The target is an ImmA/IrrE family metallo-endopeptidase from Lacticaseibacillus, or possibly one domain of it: MTNNDRDDIIPYLIHRYGSADPFKIAEQLNVDVRWTDLGGEVLGRTRNLFGQPIVMLDFSIRESLKKYFVMGHELGHVLLHADVGGYYKMVPHGDDRAEAQADAFGKELMIWLFQEDYGRLPDTYGDLVHAYGCPEM

The starting binder is a nanobody (VHH) of 119 residues: QVQLVESGGGLVQAGGSLRLSCAASGSILSIDYSGWYRQAPGKQRELVATIFAGGFIIYADSVKGRFTISRDNAKNTVYLQMNSLKPEDTAVYYCRHKKYLFGGSDDYWGQGTQVTVSS

The predicted pose of the binder on its target:
């Protein structure tokens, strides 16, 4: 492991909080995680209420391994994009850059979680799709 | 090319205060997070405080309640207010700006500023 891994934010969070599980990290960061009805097409949403970050997850993924990728994606929004909290962007295309950053954050976190859960690195991206519902290529 | 310049370090007695500044020169289009790290002789560099682009802040347990990180986006400057300083805070303090998507990144480090806390 290089010095870059120890300095990077995701390995730092994992080391400090003892797990790559995004629900555990959210708890340690005092992020309020709630299960609600988001209509099934939106699976996660990040809001900021009075300085408190809130992640809302759709009930349809509560018993699905996909909740791990979605929660990791929303953690990316909490850390990188809290200024857009308070509403979901209703413009059809939204902020593609912000979504790409949150996807990258979630995918990297799932690589670490896979190593924690399976004792090895994933062999292919398909391992993450299967294990945690990362988006298909 | 971006250069980070730290200032505000020096010698201070225990219980005193210092304010570190980290000014960025050049164009920084976006930053995912900024932070302060420190390294004492013979020890590994450690994170002291991080401020994320969205405003979320994380402190190392050893400095929580004593140090405050802040950012002035208009001046491209990040600050570390260090209060109630202790001899164990003695280290070279480094400013960092990180801009990346995973798989590729710009990682900017300052040259460091010495903080020495005498008892």
């Amino acid at each position: 492991m290089t010095n870059n891994d120890r300095d990077d934010i995701i390995p730092y969070l994992i080391h400090r909080y003892g797990s790559a599980d995004p629900f555990k990290i959210a708890e340690q960061l005092n992020v309020d995680v709630r299960w609600t009805d988001l209509g099934g097409e939106v699976l996660g949403r990040t809001r900021n209420l009075f300085g408190q970050p809130i992640v809302m997850l759709d009930f349809s993924i509560r018993e699905s391994l996909k909740k791990y990728f979605v929660m990791g994606h929303e953690l990316g929004h909490v850390l990188l994009h809290a200024d857009v909290g308070g509403y979901y962007k209703m413009v059809p295309h939204g902020d593609d850059r912000a979504e790409a950053q949150a996807d990258a954050f979630g995918k990297e976190l799932m690589i670490w979680l896979f190593q924690e859960d399976y004792g090895r690195l994933p062999d292919t991206y398909g391992d993450l799709v299967h294990a945690y519902g990362c988006p298909e290529m | 090319q971006v250069q980070l310049v730290e200032s505000g370090g020096g010698l201070v007695q225990a219980g005193g205060s210092l304010r570190l500044s980290c000014a960025a020169s050049g164009s920084i289009l976006s930053i995912d997070y900024s932070g302060w790290y420190r390294q004492a002789p013979g020890k590994q560099r450690e994170l002291v405080a991080t401020i994320f682009a969205g405003g979320f802040i994380i402190y190392a347990d050893s400095v929580k309640g004593r140090f405050t990180i802040s950012r002035d986006n208009a001046k491209n400057t990040v600050y570390l207010q260090m209060n109630s300083l202790k001899p164990e805070d003695t280290a070279v303090y480094y400013c960092r700006h990180k801009k990346y998507l995973f798989g590729g990144s710009d990682d900017y480090w300052g040259q460091g500023t010495q903080v020495t806390v005498s008892s």

The site on the target is largely helical. It includes an N-terminal stretch bearing D7, D8, I9, Y12 and R16, a hydrophobic patch formed by L29, V78, L79 and L80, and a helical face carrying Q101, A104, F105 and E108. At the start, the binder's CDR2 covers much of the hydrophobic patch, CDR1 reaches I9, L80 and Q101, and CDR3 meets D7, D8 and the Q101 face. Framework residues also take part, notably D61, which forms a salt bridge with target R16. Residues are numbered sequentially along each chain, not by an antibody scheme.

All structures and binding effects here are computed, not measured. Each candidate carries one mutation in the binder and is compared with the reference, meaning the best design so far.

Is F56Y, in CDR2, predicted to impair binding to the target?

Result: Yes, predicted binding is impaired. In the reference, F56 rests against the target's L29, V78 and L79. The tyrosine candidate cannot be placed reliably, so its contacts are unknown. A plausible explanation is that the added hydroxyl brings a polar group among aliphatic side chains that offer it no hydrogen bond.

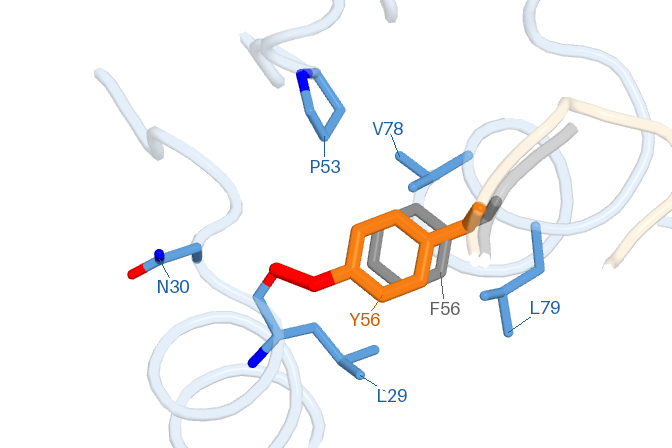
F56Y near target L29, V78 and L79, with the old side chain in gray, the new one in orange and the target's residues in blue. Only one of the repeated predictions is pictured each time, with dashes for its possible hydrogen bonds; some don't hold up in repeat predictions, and the text doesn't count them.

Would F52W, also in CDR2, be a predicted gain or loss for binding?

Result: A predicted loss. F52 lies against target I9 and L79, linking two parts of the site, and with tryptophan no dependable binding geometry emerges. Both side chains are aromatic, so the larger indole may simply be too bulky for the space.

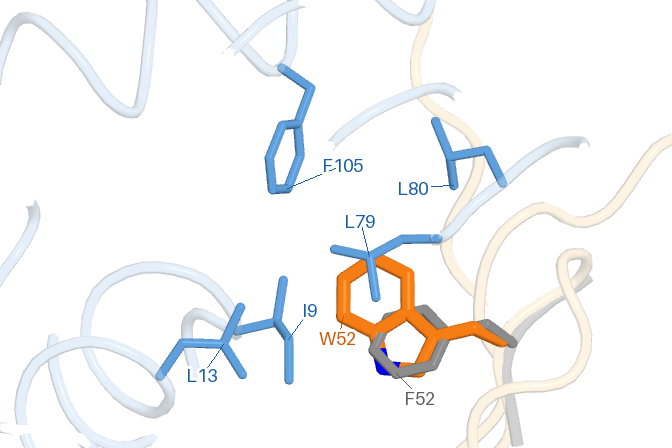
F52W with target I9, L13, L79, L80 and F105.

Give a verdict on Y33Q, in CDR1: is modelled binding tighter, looser or the same?

Result: Looser in the model. The ring of Y33 leans on target I9, whereas the glutamine candidate has no well-defined position on the target. A flexible, polar side chain is probably a poor substitute for a broad ring as cover for isoleucine.

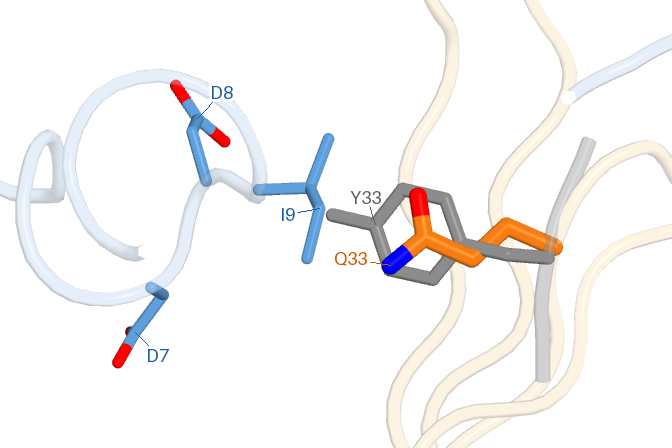
Y33Q with target D7, D8 and I9.

Is G54K, in CDR2, expected to impair binding?

Result: Yes, predicted binding is severely impaired. G54 makes backbone-to-backbone hydrogen bonds with target L79 and L80, while the lysine candidate yields no trustworthy model of the complex. Glycine allows close approach and backbone angles that other residues find costly. A long, charged side chain could interfere with either.

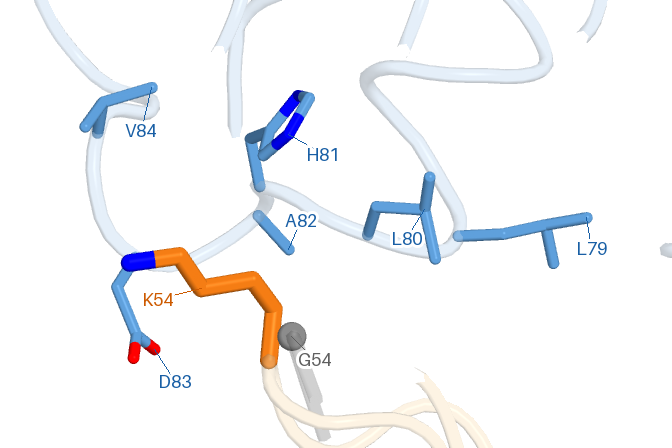
G54K, with the candidate laid onto the reference's pose, beside target L79, L80, H81 and A82.

Would L101G, in CDR3, be a gain or a loss for computed binding?

Result: A large predicted gain. The binder's L101 touches the target's Q101, and the glycine that replaces it makes no lasting contact. Its neighbor Y100, however, now settles against target L80 and A104, while binder I58 loses contact with target L29.

The likely benefit is indirect: removing the leucine may give the loop the room or flexibility to seat Y100 on a nonpolar surface. L101G is carried forward in the new reference.

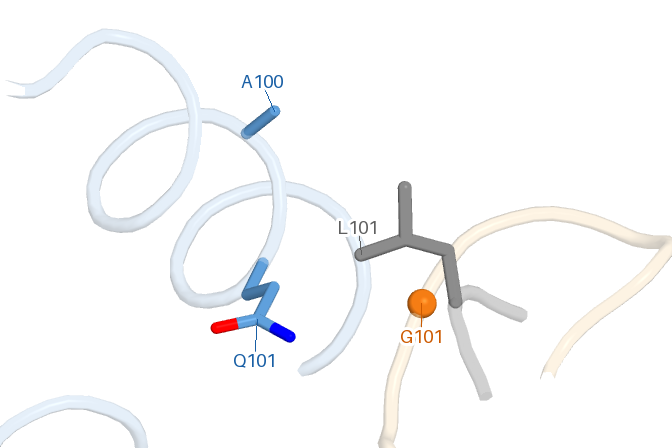
L101G with target A100 and Q101.

What is the verdict on F102Y, in CDR3: tighter, looser or unchanged binding in the prediction?

Result: Much looser, as predicted. F102 sits against target A104, but tyrosine leaves that contact and only grazes K107. Binder Y100 also loses a contact with target I10. The small nonpolar surface of alanine seems to suit a plain phenyl ring, and the hydroxyl may draw the ring away from it.

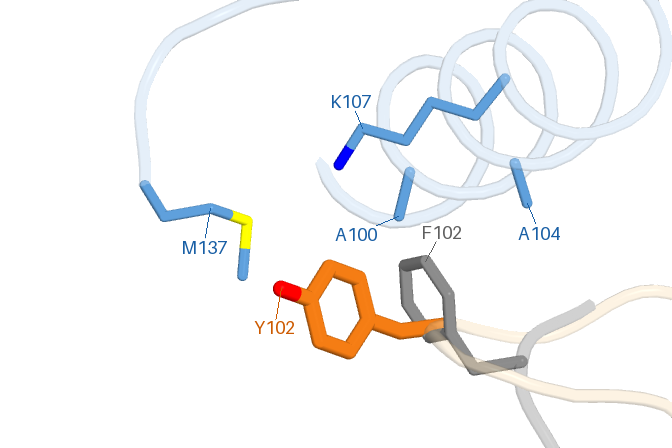
F102Y with target A100, A104, K107 and M137.

Does F56S, in CDR2, impair predicted binding?

Result: Yes, the predicted impairment is large. In the current reference, F56 nestles among target L29, V31, P53, V78 and L79. Serine makes only glancing contact with V78 and L79. Being small and polar, it presumably leaves this hydrophobic hollow poorly covered.

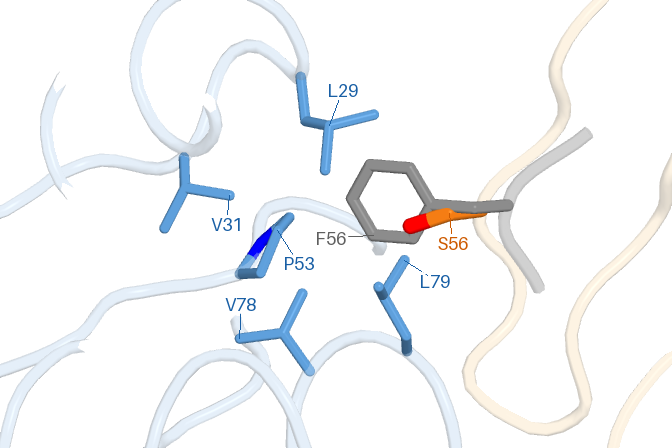
F56S with target L29, V31, P53, V78 and L79.

Would F102H, in CDR3, be expected to bring a gain or a loss?

Result: A large loss in computed binding. The contact between F102 and target A104 disappears, and histidine merely brushes R97 and Q101. Both polar rings tried here abandon A104, which suggests that this position needs hydrophobic character and that a ring alone is not enough.

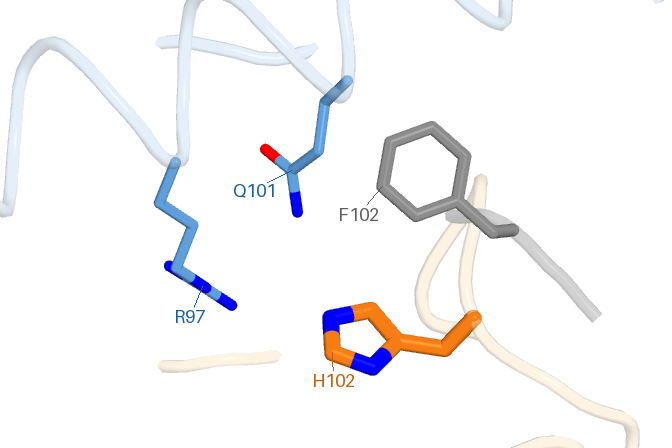
F102H, with the reference binder laid onto the candidate's pose, beside target R97 and Q101.

Give a verdict on D32P, in CDR1: is predicted binding tighter, looser or the same?

Result: Much looser in the prediction. D32 lies against target L80 and hydrogen-bonds to Q101. With proline, the binder's placement becomes uncertain. Proline's side chain cannot make that hydrogen bond, and its ring restricts the backbone, so it may also distort the loop.

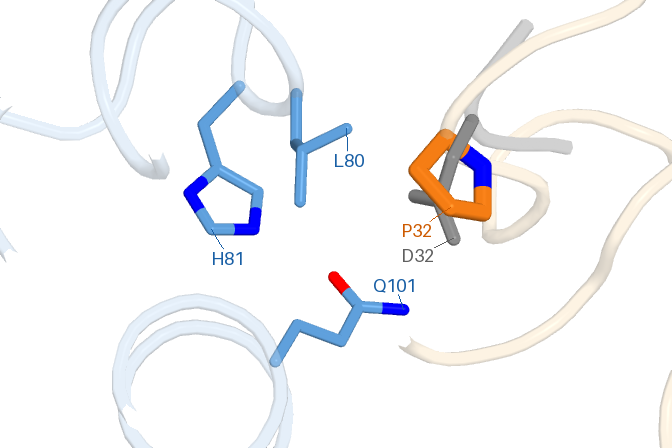
D32P with target L80, H81 and Q101.

Is D32E, at the same position, predicted to impair binding?

Result: Yes, predicted binding is strongly impaired. Yet glutamate keeps the contact with target L80 and the hydrogen bond to Q101, and it also lies against Q101. Elsewhere, binder K98 gains a salt bridge with target D8. These contacts do not explain the loss, though the longer acidic side chain may be harder to accommodate.

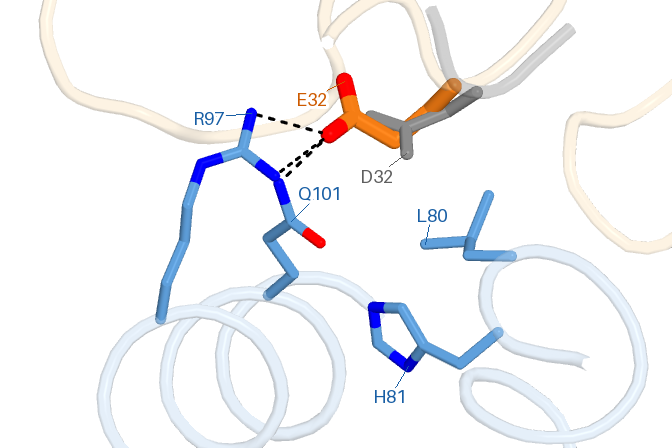
D32E with target L80, H81, R97 and Q101.

Would D32N be a gain or a loss for modelled binding?

Result: A modelled gain. Asparagine preserves the contact with target L80 and the hydrogen bond to Q101, and adds a hydrogen bond to the L80 backbone. It is about the size of aspartate but is neutral and can donate hydrogen bonds, which probably suits a position so close to the target's main chain.

Contacts around target D7 also shift. Binder Y33 gains a hydrogen bond to it and Y100 touches it, while Y37 loses its contact, R45 its salt bridge and R96 its hydrogen bond to the D7 backbone. D32N joins L101G in the reference.

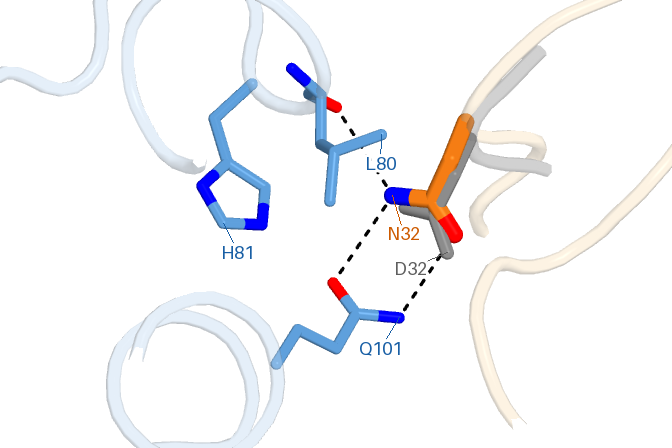
D32N with target L80, H81 and Q101.

What is the verdict on F56I, in CDR2: tighter, looser or the same computed binding?

Result: Tighter, by computation. Isoleucine retains target L29 and L79 but gives up the contacts that phenylalanine makes with V31, P53 and V78. Nearby, binder A53 gains a backbone-to-backbone hydrogen bond with target L79, and I58 regains L29.

A more compact hydrophobic side chain may let CDR2 sit more snugly. Together with the tyrosine and serine candidates, this suggests that position 56 needs a nonpolar side chain but not an aromatic one. F56I is added to the reference.

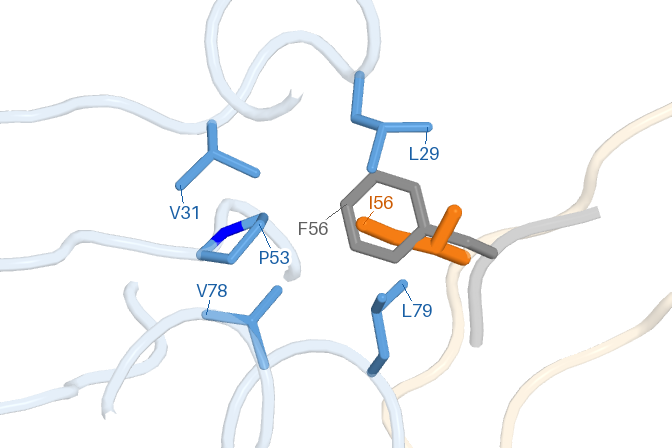
F56I with target L29, V31, P53, V78 and L79.

Does Y33Q impair predicted binding when made in this updated reference?

Result: Yes, predicted binding is impaired again. Y33 rests on target I9, which glutamine hardly reaches, and binder A53 loses its contact with target H81. The same outcome in two backgrounds supports the idea that I9 needs substantial nonpolar cover.

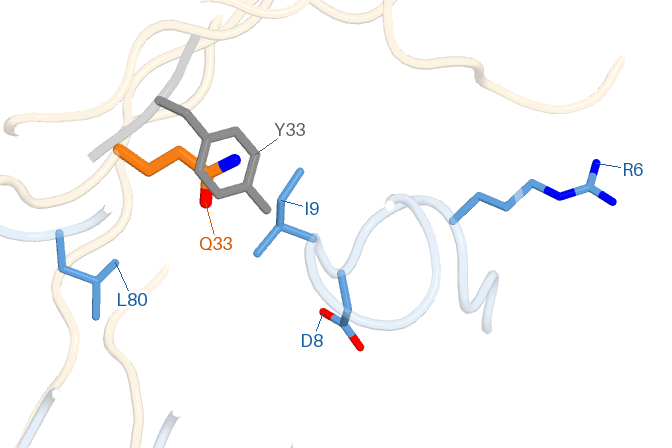
Y33Q with target R6, D8, I9 and L80.

Would N32G, in CDR1, be a predicted gain or loss?

Result: A predicted loss. Glycine still hydrogen-bonds to the backbone of target L80, through its own backbone, but lacks asparagine's packing against L80 and its hydrogen bond to Q101. New contacts appear: binder S30 pairs backbone to backbone with target A82, Y37 hydrogen-bonds to the D7 backbone, and R96 touches D7. They apparently do not make up for the missing amide side chain.

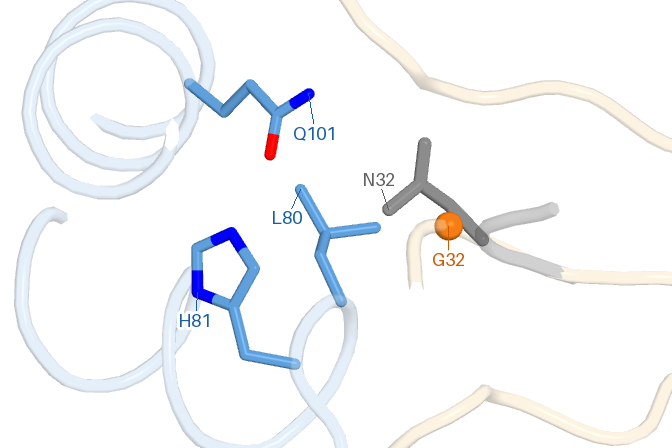
N32G with target L80, H81 and Q101.

Give a verdict on Y33P, in CDR1: is binding expected to be tighter, looser or the same?

Result: Expected binding is much looser. The reference has Y33 against target I9, while the proline candidate gives no reliable docked arrangement. Proline is nonpolar, but it lacks the reach of tyrosine and may bend the loop next to N32. Like glutamine, it probably leaves I9 poorly covered.

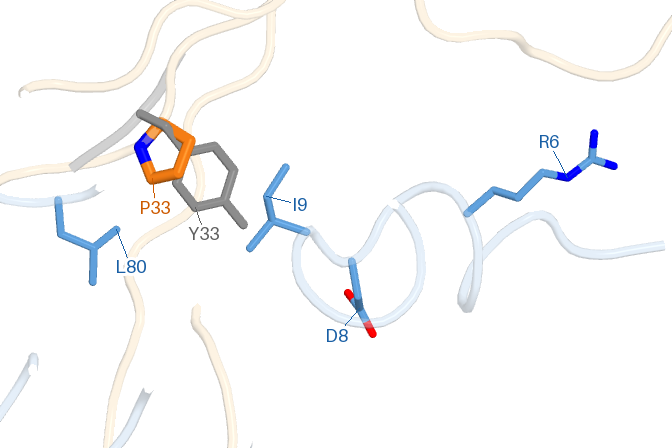
Y33P with target R6, D8, I9 and L80.

The best design overall combines L101G, D32N and F56I. It is predicted to bind far better than the starting nanobody, and its interface is modelled with confidence.

Its sequence is: QVQLVESGGGLVQAGGSLRLSCAASGSILSINYSGWYRQAPGKQRELVATIFAGGIIIYADSVKGRFTISRDNAKNTVYLQMNSLKPEDTAVYYCRHKKYGFGGSDDYWGQGTQVTVSS

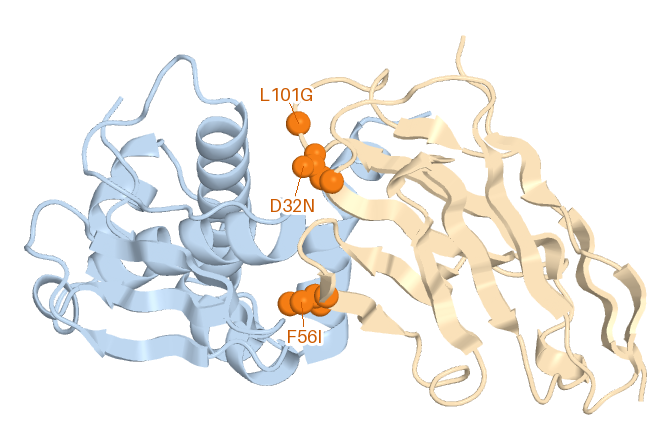
The final complex, with the target in pale blue, the binder in pale orange and the side chains that differ from the start as orange spheres.

For this target, the predictions favor a binder that fits closely around L79 and L80. In CDR2, that means phenylalanine at 52 against target I9 and L79, glycine at 54, and a compact hydrophobic side chain such as isoleucine at 56 against L29 and L79. The backbones of binder A53 and G54 both hydrogen-bond to L79. In CDR1, the predictions favor a short, neutral amide at 32, bonding to target Q101 and the L80 backbone, and tyrosine at 33 over I9.

In CDR3, they favor phenylalanine at 102 on target A104 and glycine at 101. Beside that glycine, binder Y100 lies against target L80, A104 and F105 and hydrogen-bonds to Q101 and E108. Salt bridges from binder D61 to target R16 and from binder R96 to target D8 also belong to the final interface, although positions 61, 96 and 100 are untested by mutation.

The predictions argue against polar replacements at 56 and 102, extra bulk at 52 and 54, proline or glutamine at 33, and an acid, proline or glycine at 32. They also show that a side chain touching more of the target is not always better, since a smaller one may let its neighbors fit more closely.